Researcher: The target is a thioredoxin domain-containing protein from Bacteroidia, possibly one domain of a longer chain: MNLSLSELKGLQEKRESFYIYFSAPSCGVCEALSPKLRGMMQEQFPKLKAFYIDSSLQPEFAAQLGLYTNPGILVYLDGKEVLRRSRSIGVSQVEEEIRRTYELLFN
The binder is a nanobody, and this is its starting sequence: QVQLQESGGGLVQAGGSLRLSCAASGNIKNVLYQGWYRQAPGKERELVAGITVRGGTLYADSVKGRFTISRDNAKNTVYLQMNSLKPEDTAVYYCAVELFRSATSNFDEGYWGQGTQVTVSS

A model of the two together, with the target as the first chain:
Amino acid sequence: MNLSLSELKGLQEKRESFYIYFSAPSCGVCEALSPKLRGMMQEQFPKLKAFYIDSSLQPEFAAQLGLYTNPGILVYLDGKEVLRRSRSIGVSQVEEEIRRTYELLFN
Amino acid sequence: QVQLQESGGGLVQAGGSLRLSCAASGNIKNVLYQGWYRQAPGKERELVAGITVRGGTLYADSVKGRFTISRDNAKNTVYLQMNSLKPEDTAVYYCAVELFRSATSNFDEGYWGQGTQVTVSS
């Protein structure tokens, strides 16, 4: 999957809600985390669009967003960046930190 | 910083109506939620009504059907229309704002008005 900085800016200007998951093929933690994060996001936050980015194929995109390690996640709600985590990502912590804002926007 | 200016409180007979206003100014681009809370003497502050940045509304059960929250986006002003008022609605009413939390911030950014007294006599 490919996402440019100009496309990201466009999503933010349209006040979209989405997340970006950064990984690489050589990252075993990324492979273990991906299905758990995807499952939780689909179940608890179904209105978020998902972007899965291979950082090894888009290193400039990741670096310009300040993500230098894998895994990484950015969450945008109503076009605003509300969460960023890298390396050590707890799925339940991500859920807890975005739930109130998500519910205010969509429930 | 966000500044909140409340108005519209006062004394009214039971069954009457009042309209509260809350004008917001300052850094209002990041407002997620704006709401009305009330506190009667000797009681805890409680939610009355709220409106989100996308226009979603919520109400306490005790006011559903009697109170209506609305927003004038051009004036950055939220209104609470209070109909069929009861003595139990007597309280200080506070306007409050919650901002979107920044991804790099660890603190809540919320602001409160000074409060406006609503007194409902029987």
Where on the target does it sit, and how far can I trust what you tell me?

Modeller: The site combines a helix, target residues Glu97 to Leu105, with neighbouring strands, Leu77 to Arg85, plus Arg15 and Asn107 in loops. It mixes greasy leucines and valines with charged side chains, many of them positive. Everything here is computed: a structure prediction model's view of the interface, not a lab assay, sets each verdict, so real binding is unknown. Residues are numbered straight along each chain, not by an antibody scheme.

Researcher: The first candidate carries p.Leu58Arg, in CDR2. The starting design has no confident pose, so I can't say what Leu58 touches. Does the mutation make this a weaker binder?

Modeller: No, a stronger one, by prediction, so Arg58 is carried forward. The model now settles on a pose, with Arg58 lightly touching target Glu103, Leu104 and Asn107. A positive charge near Glu103 plausibly suits the spot, though such light contact may not be the whole story.

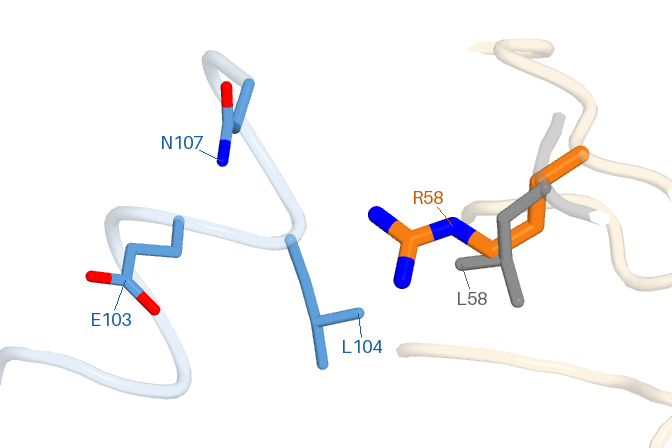
Close-up of p.Leu58Arg, with the old side chain in gray, the new one in orange, and target residues Glu103, Leu104 and Asn107 in blue. Here and below, any dashes link polar atoms that lie close in one sampled model; some don't hold up in repeat predictions, and the text doesn't count them.

Researcher: Next is p.Phe100Met, in CDR3. Phe100 packs against target Asp78, Lys80, Thr101 and Leu105. Is the effect on binding increased, decreased or unchanged?

Modeller: Decreased, and by a large margin in the predictions; Phe100 stays. The model no longer finds a pose it trusts, so there are no new contacts to read. Methionine is greasy too, so the likely loss is the broad, flat aromatic ring.

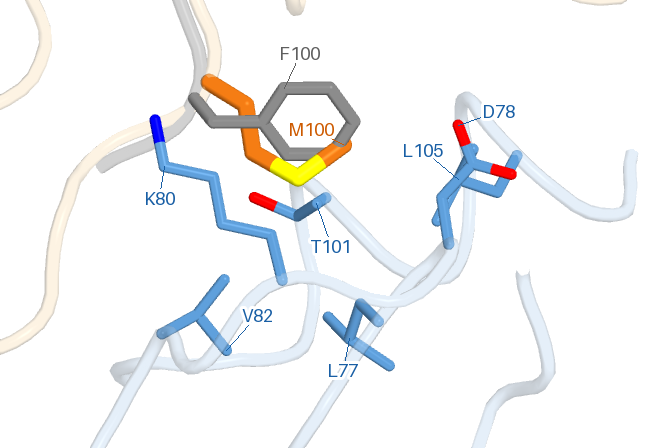
Close-up of p.Phe100Met, with target residues Leu77, Asp78, Lys80, Val82, Thr101 and Leu105.

Researcher: Then p.Glu98Lys, also in CDR3. Glu98 forms a salt bridge with the target's Arg100. Does the mutation tighten or loosen the modelled complex?

Modeller: It loosens it badly, and the best design so far keeps Glu98. No reliable placement survives. Lysine puts a positive charge where a negative one faced Arg100, so attraction probably turns to repulsion.

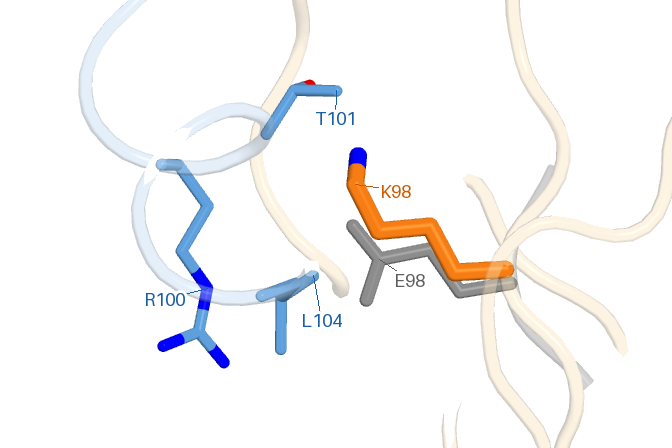
Close-up of p.Glu98Lys, with target residues Arg100, Thr101 and Leu104.

Researcher: In CDR1, p.Asn30Leu. Asn30 hydrogen-bonds to target Lys80. Is this one I'd regret ordering?

Modeller: Probably; predicted binding gets much worse, and Asn30 is kept. The pose is lost. Leucine's side chain can't hydrogen-bond, so Lys80 likely loses its polar partner.

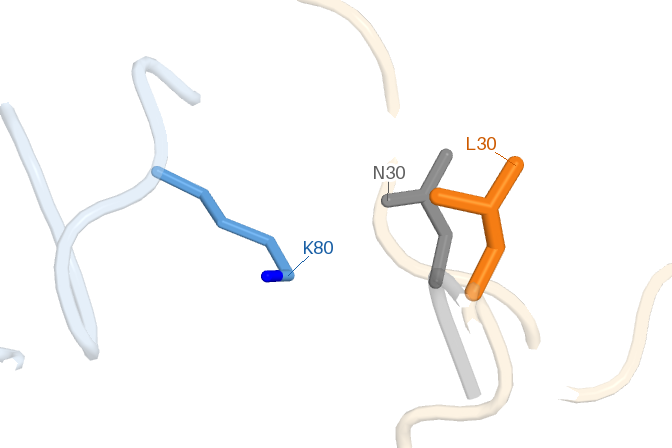
Close-up of p.Asn30Leu, with target residue Lys80.

Researcher: Back in CDR2, p.Val53Gly. Val53 makes only slight contact with target Arg15, Asp78 and Leu105. Is the glycine likely to make the binder stickier?

Modeller: No, much less sticky by prediction, so Val53 remains. The model loses its confident placement. Those slight contacts don't account for so large a drop; glycine's extra backbone flexibility may contribute.

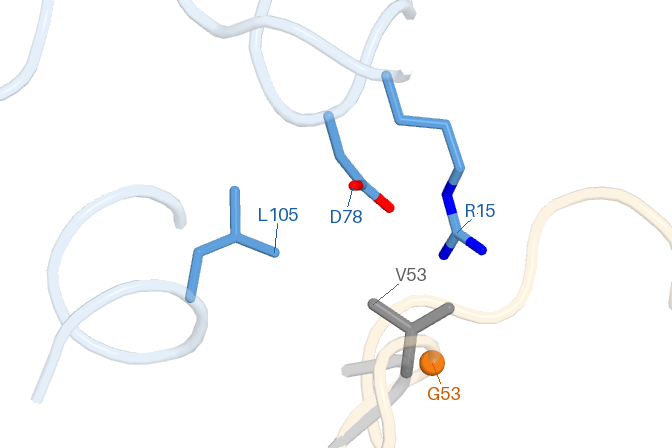
Close-up of p.Val53Gly, with target residues Arg15, Asp78 and Leu105.

Researcher: Position 100 again, now p.Phe100Val, with the same phenylalanine contacts at stake: Asp78, Lys80, Thr101 and Leu105. A weaker binder?

Modeller: Yes, far weaker in the model, and Phe100 stays once more. Again there is no dependable pose. Valine is greasy but much smaller and not aromatic, so it probably can't cover the same patch.

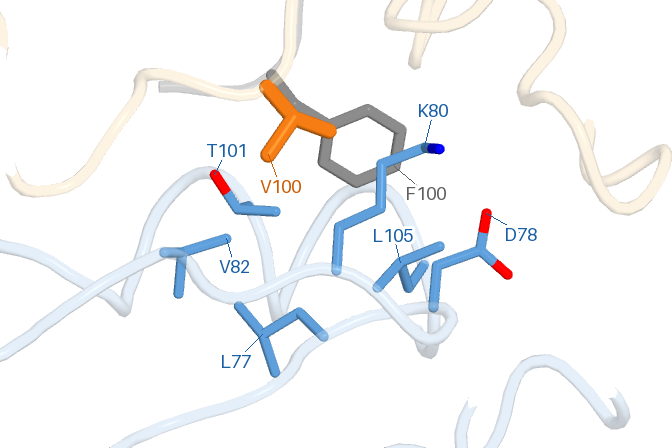
Close-up of p.Phe100Val, with target residues Leu77, Asp78, Lys80, Val82, Thr101 and Leu105.

Researcher: Now p.Asn106Ser, in CDR3. Asn106 just brushes target Glu97. Increased, decreased or unchanged?

Modeller: Essentially unchanged, as predicted, so the best design so far keeps Asn106. Ser106 has no steady contact with the target. There was little interaction to lose, which probably explains the flat result.

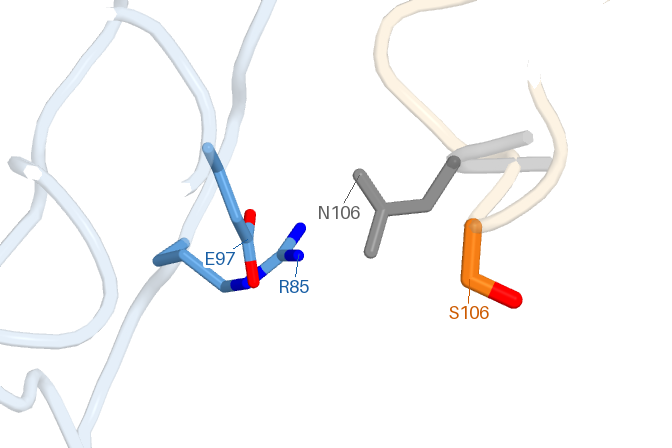
Close-up of p.Asn106Ser, with target residues Arg85 and Glu97.

Researcher: The next candidate has two mutations, p.Arg54Glu in CDR2 and p.Arg101His in CDR3. Arg54 forms a salt bridge with target Asp78 and hydrogen-bonds to the backbone of Arg15, despite sitting near that residue's like charge. The binder's Arg101 hydrogen-bonds to the backbone of Glu97. Tighter or looser?

Modeller: Much looser in the model, and neither mutation is kept. No trustworthy pose remains. Glu54 would set a negative charge against Asp78, a likely problem, but this pair can't show how much each mutation costs.

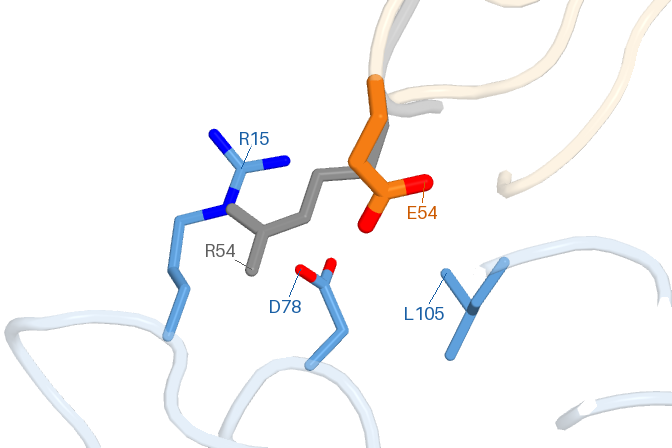
Close-up of p.Arg54Glu laid onto the earlier design's pose, with target residues Arg15, Asp78 and Leu105.

Researcher: Another pair: p.Leu32Ile in CDR1 and p.Arg101Lys in CDR3. Leu32 packs against target Thr101, Leu104 and Leu105, while the binder's Arg101 holds the backbone of Glu97. Would I regret ordering it?

Modeller: Probably; binding is predicted to be far worse, so Leu32 and Arg101 both stay. The pose disappears. Both swaps are conservative, and the contacts don't explain so steep a fall or say which mutation drives it.

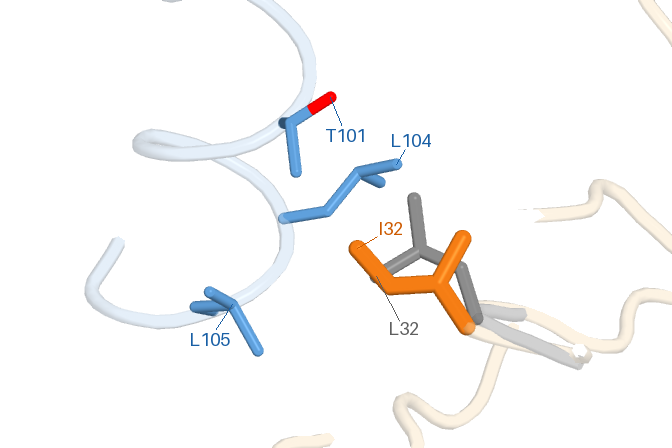
Close-up of p.Leu32Ile, with target residues Thr101, Leu104 and Leu105.

Researcher: Position 98 returns with p.Glu98Tyr, replacing the partner of target Arg100's salt bridge. Likely stickier?

Modeller: No, far less sticky by prediction, and Glu98 is retained. The model can't place this candidate confidently. Tyrosine carries no negative charge for Arg100, so the lost salt bridge is a reasonable suspect.

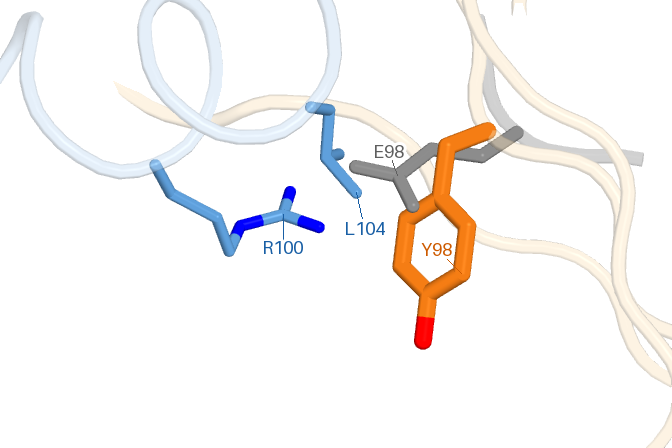
Close-up of p.Glu98Tyr, with target residues Arg100 and Leu104.

Researcher: Two together: p.Thr52Asn in CDR2 and p.Ala103Pro in CDR3. Thr52 packs on target Leu104; Ala103 packs on Glu81, Val82 and Leu83. Does the pair weaken the binder?

Modeller: No, it is a stronger binder in the predictions, and both mutations are carried forward. Asn52 hydrogen-bonds to the backbone of target Leu104 and Leu105. Pro103 keeps the alanine's contacts and adds a backbone-to-backbone hydrogen bond with Arg84. Elsewhere, Glu98 now packs on Leu104, Asn106 hydrogen-bonds to Arg85, and Asp108 packs on Arg100. The added polar contacts may help, but the pair leaves the credit unassigned.

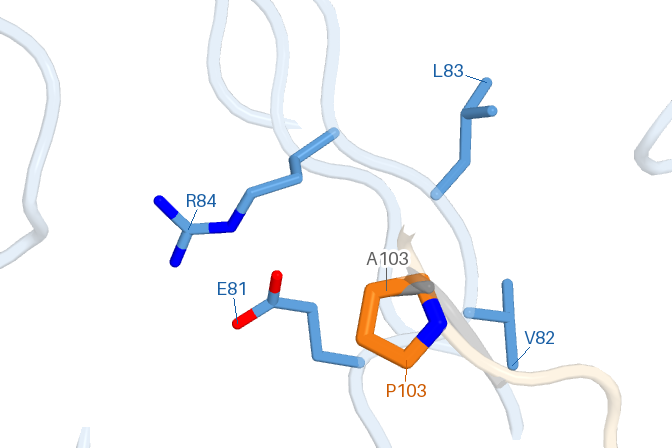
Close-up of p.Ala103Pro, with target residues Glu81, Val82, Leu83 and Arg84.

Researcher: p.Arg54Leu comes alone. Arg54 has its salt bridge with target Asp78, packs on Asp78 and Leu105, and sits near Arg15's like charge. How would you classify the effect?

Modeller: Decreased, with a large predicted loss; Arg54 stays. No confident pose is left. Leucine could still offer grease to Leu105 but has no charge for Asp78, so the salt bridge probably matters more than relief from Arg15.

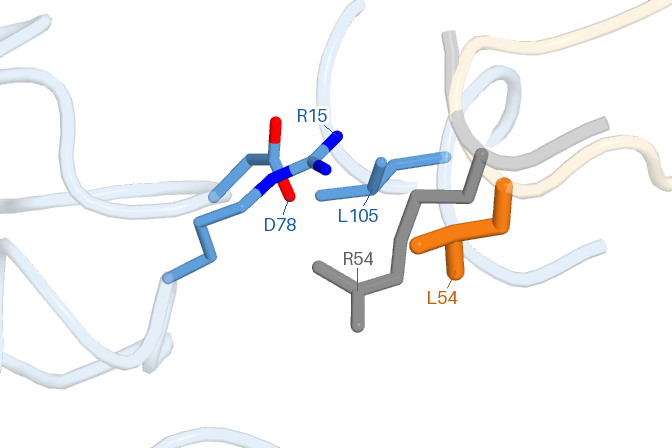
Close-up of p.Arg54Leu laid onto the earlier design's pose, with target residues Arg15, Asp78 and Leu105.

Researcher: Now p.Asn52Gln with p.Ser102Asp in CDR3. Asn52 hydrogen-bonds to the backbone of target Leu104 and Leu105; Ser102 only grazes Val82. Does the complex tighten or loosen?

Modeller: It loosens greatly in the model, so Asn52 and Ser102 remain. Gln52 still hydrogen-bonds, now to the backbone of Leu104 and Asn107, and packs on Leu104, while Asp102 finds no steady contact. Away from the mutations, Asn30 loses its bond to Lys80, Leu32 its packing on Leu105, and Glu98 its packing on Leu104. Glutamine's extra length may disturb the fit, but the two effects can't be separated.

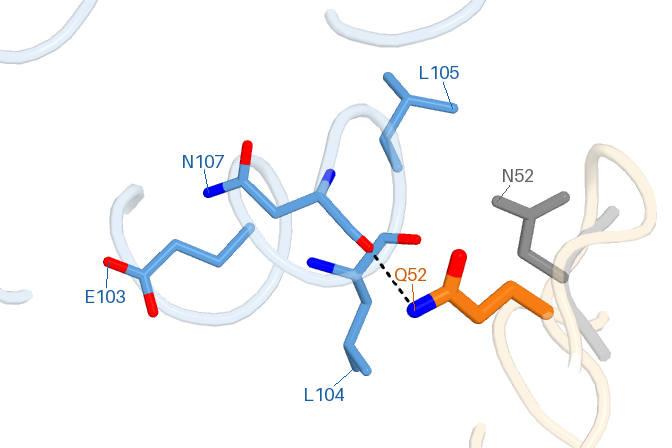
Close-up of p.Asn52Gln, with target residues Glu103, Leu104, Leu105 and Asn107.

Researcher: p.Arg101Pro, on its own. The binder's Arg101 packs on target Val82 and Glu97 and hydrogen-bonds to Glu97's backbone. Something I'd regret?

Modeller: No, it is predicted to improve binding, and Pro101 joins the best design so far. It packs on Val82 and the target's Thr101, giving up the Glu97 contacts; Asp108 also stops packing on Arg100. On contacts alone this looks like a loss, so they don't explain the gain. Proline's rigidity may help hold the loop.

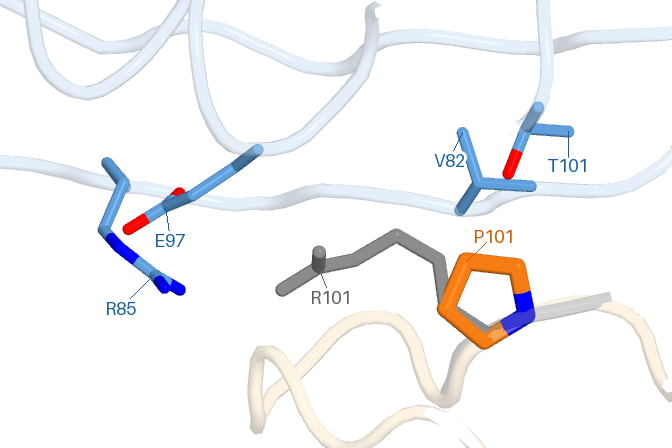
Close-up of p.Arg101Pro, with target residues Val82, Arg85, Glu97 and Thr101.

Researcher: Next, p.Asn52Ser plus p.Phe100Arg. Asn52 holds the backbone of target Leu104 and Leu105, and Phe100 packs on Asp78, Lys80, Thr101 and Leu105. Stickier?

Modeller: No, far less sticky by prediction; Asn52 and Phe100 are kept. The pose collapses. Arg100 on the binder would swap an aromatic ring for a positive charge near target Lys80, a plausible clash of charges, though Ser52 may share the blame.

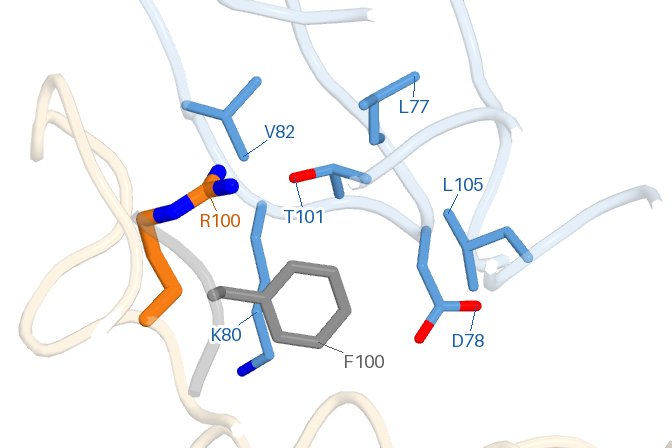
Close-up of p.Phe100Arg laid onto the earlier design's pose, with target residues Leu77, Asp78, Lys80, Val82, Thr101 and Leu105.

Researcher: And p.Asn52Arg with p.Pro101Thr? Asn52 has the same backbone bonds at stake, and Pro101 packs on target Val82 and Thr101. A weaker binder?

Modeller: Yes, much weaker in the model, so neither is adopted. There is no pose to inspect. Arginine is far bulkier than asparagine and may not fit, but the threonine could equally be responsible.

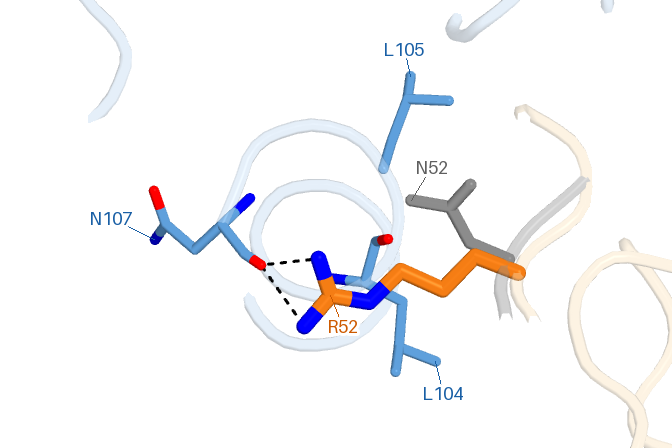
Close-up of p.Asn52Arg, with target residues Leu104, Leu105 and Asn107.

Researcher: Here are p.Leu32Ile and p.Phe100Ile together. Leu32 packs on target Thr101, Leu104 and Leu105; Phe100 covers Asp78, Lys80, Thr101 and Leu105. Increased, decreased or unchanged?

Modeller: Decreased, by a large predicted margin, and both original residues stay. Ile32 keeps Leu104 and Leu105 but loses Thr101. Ile100 shifts to Leu77, Lys80 and Val82. Asn30 packs on Lys80 instead of hydrogen-bonding to it, and Arg54 is no longer close to Arg15. Losing the aromatic ring is a likely factor, though the pair doesn't isolate it.

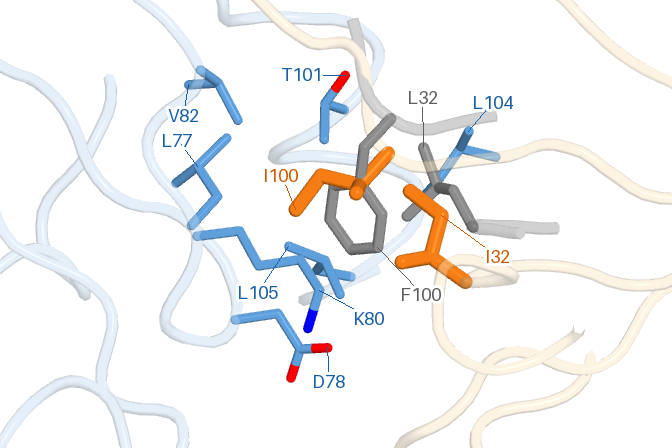
Close-up of p.Phe100Ile and p.Leu32Ile, with target residues Leu77, Asp78, Lys80, Val82, Thr101, Leu104 and Leu105.

Researcher: Now p.Glu98Ile with p.Gly110Asp, both in CDR3. Glu98 packs on target Arg100 and forms a salt bridge with it; Gly110 has no steady contact. Tighter or looser?

Modeller: Tighter, the model predicts, and both mutations are carried forward. Ile98 packs on Arg100 and Leu104, Asp110 forms a salt bridge with Arg100, and Phe100 also reaches Leu77. Asp110 may replace the charge given up at 98, leaving isoleucine to serve the greasy side, but neither mutation was modelled alone.

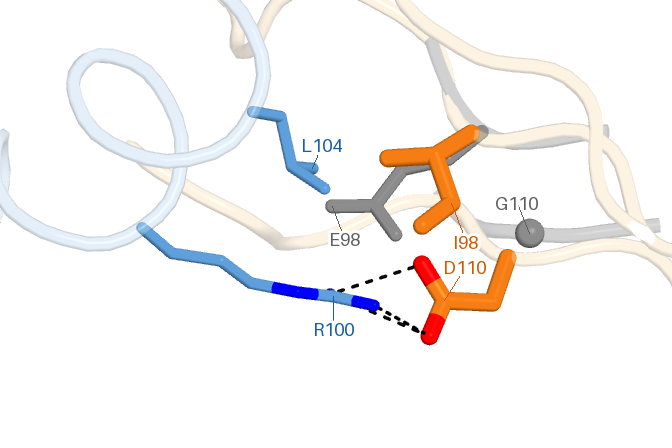
Close-up of p.Glu98Ile and p.Gly110Asp, with target residues Arg100 and Leu104.

Researcher: So which design ends up best overall?

Modeller: That last candidate, with Arg58, Asn52, Pro103, Pro101, Ile98 and Asp110 all in place. It is predicted to be far better than the start, with a confident pose: QVQLQESGGGLVQAGGSLRLSCAASGNIKNVLYQGWYRQAPGKERELVAGINVRGGTRYADSVKGRFTISRDNAKNTVYLQMNSLKPEDTAVYYCAVILFPSPTSNFDEDYWGQGTQVTVSS

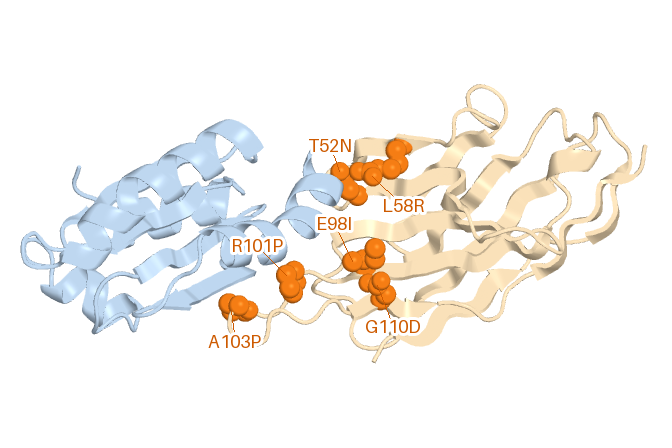
The whole final complex, with the target in pale blue, the binder in pale orange, and side chains that differ from the start as orange spheres.

Researcher: What does this target want from a binder?

Modeller: The predictions favor an aromatic anchor at Phe100, over target Leu77, Asp78, Lys80 and Thr101. Methionine and valine each failed there alone, and isoleucine and arginine failed in pairs. Leu32 supplies grease for Thr101, Leu104 and Leu105; isoleucine did badly there, but only alongside other mutations.

Polar and charged partners matter as well. Asn30 suits Lys80, and Arg54 answers Asp78, so avoid leucine at either. Arg58 is favored beside the end of the helix, where it finally hydrogen-bonds to the backbone of Glu103 and Asn107. Asn52 reaches the backbone of Leu104 and Leu105; serine, glutamine and arginine all fared badly there, always in company.

Target Arg100 calls for negative charge, now met by Asp108 and Asp110. Lysine or tyrosine at 98 is best avoided while glutamate is the partner; isoleucine is favored only together with Asp110. Proline at 101 is favored by itself, and at 103 only as part of a pair. Keep Val53 rather than glycine, and treat Asn106 as the tolerant spot, since serine there changed little.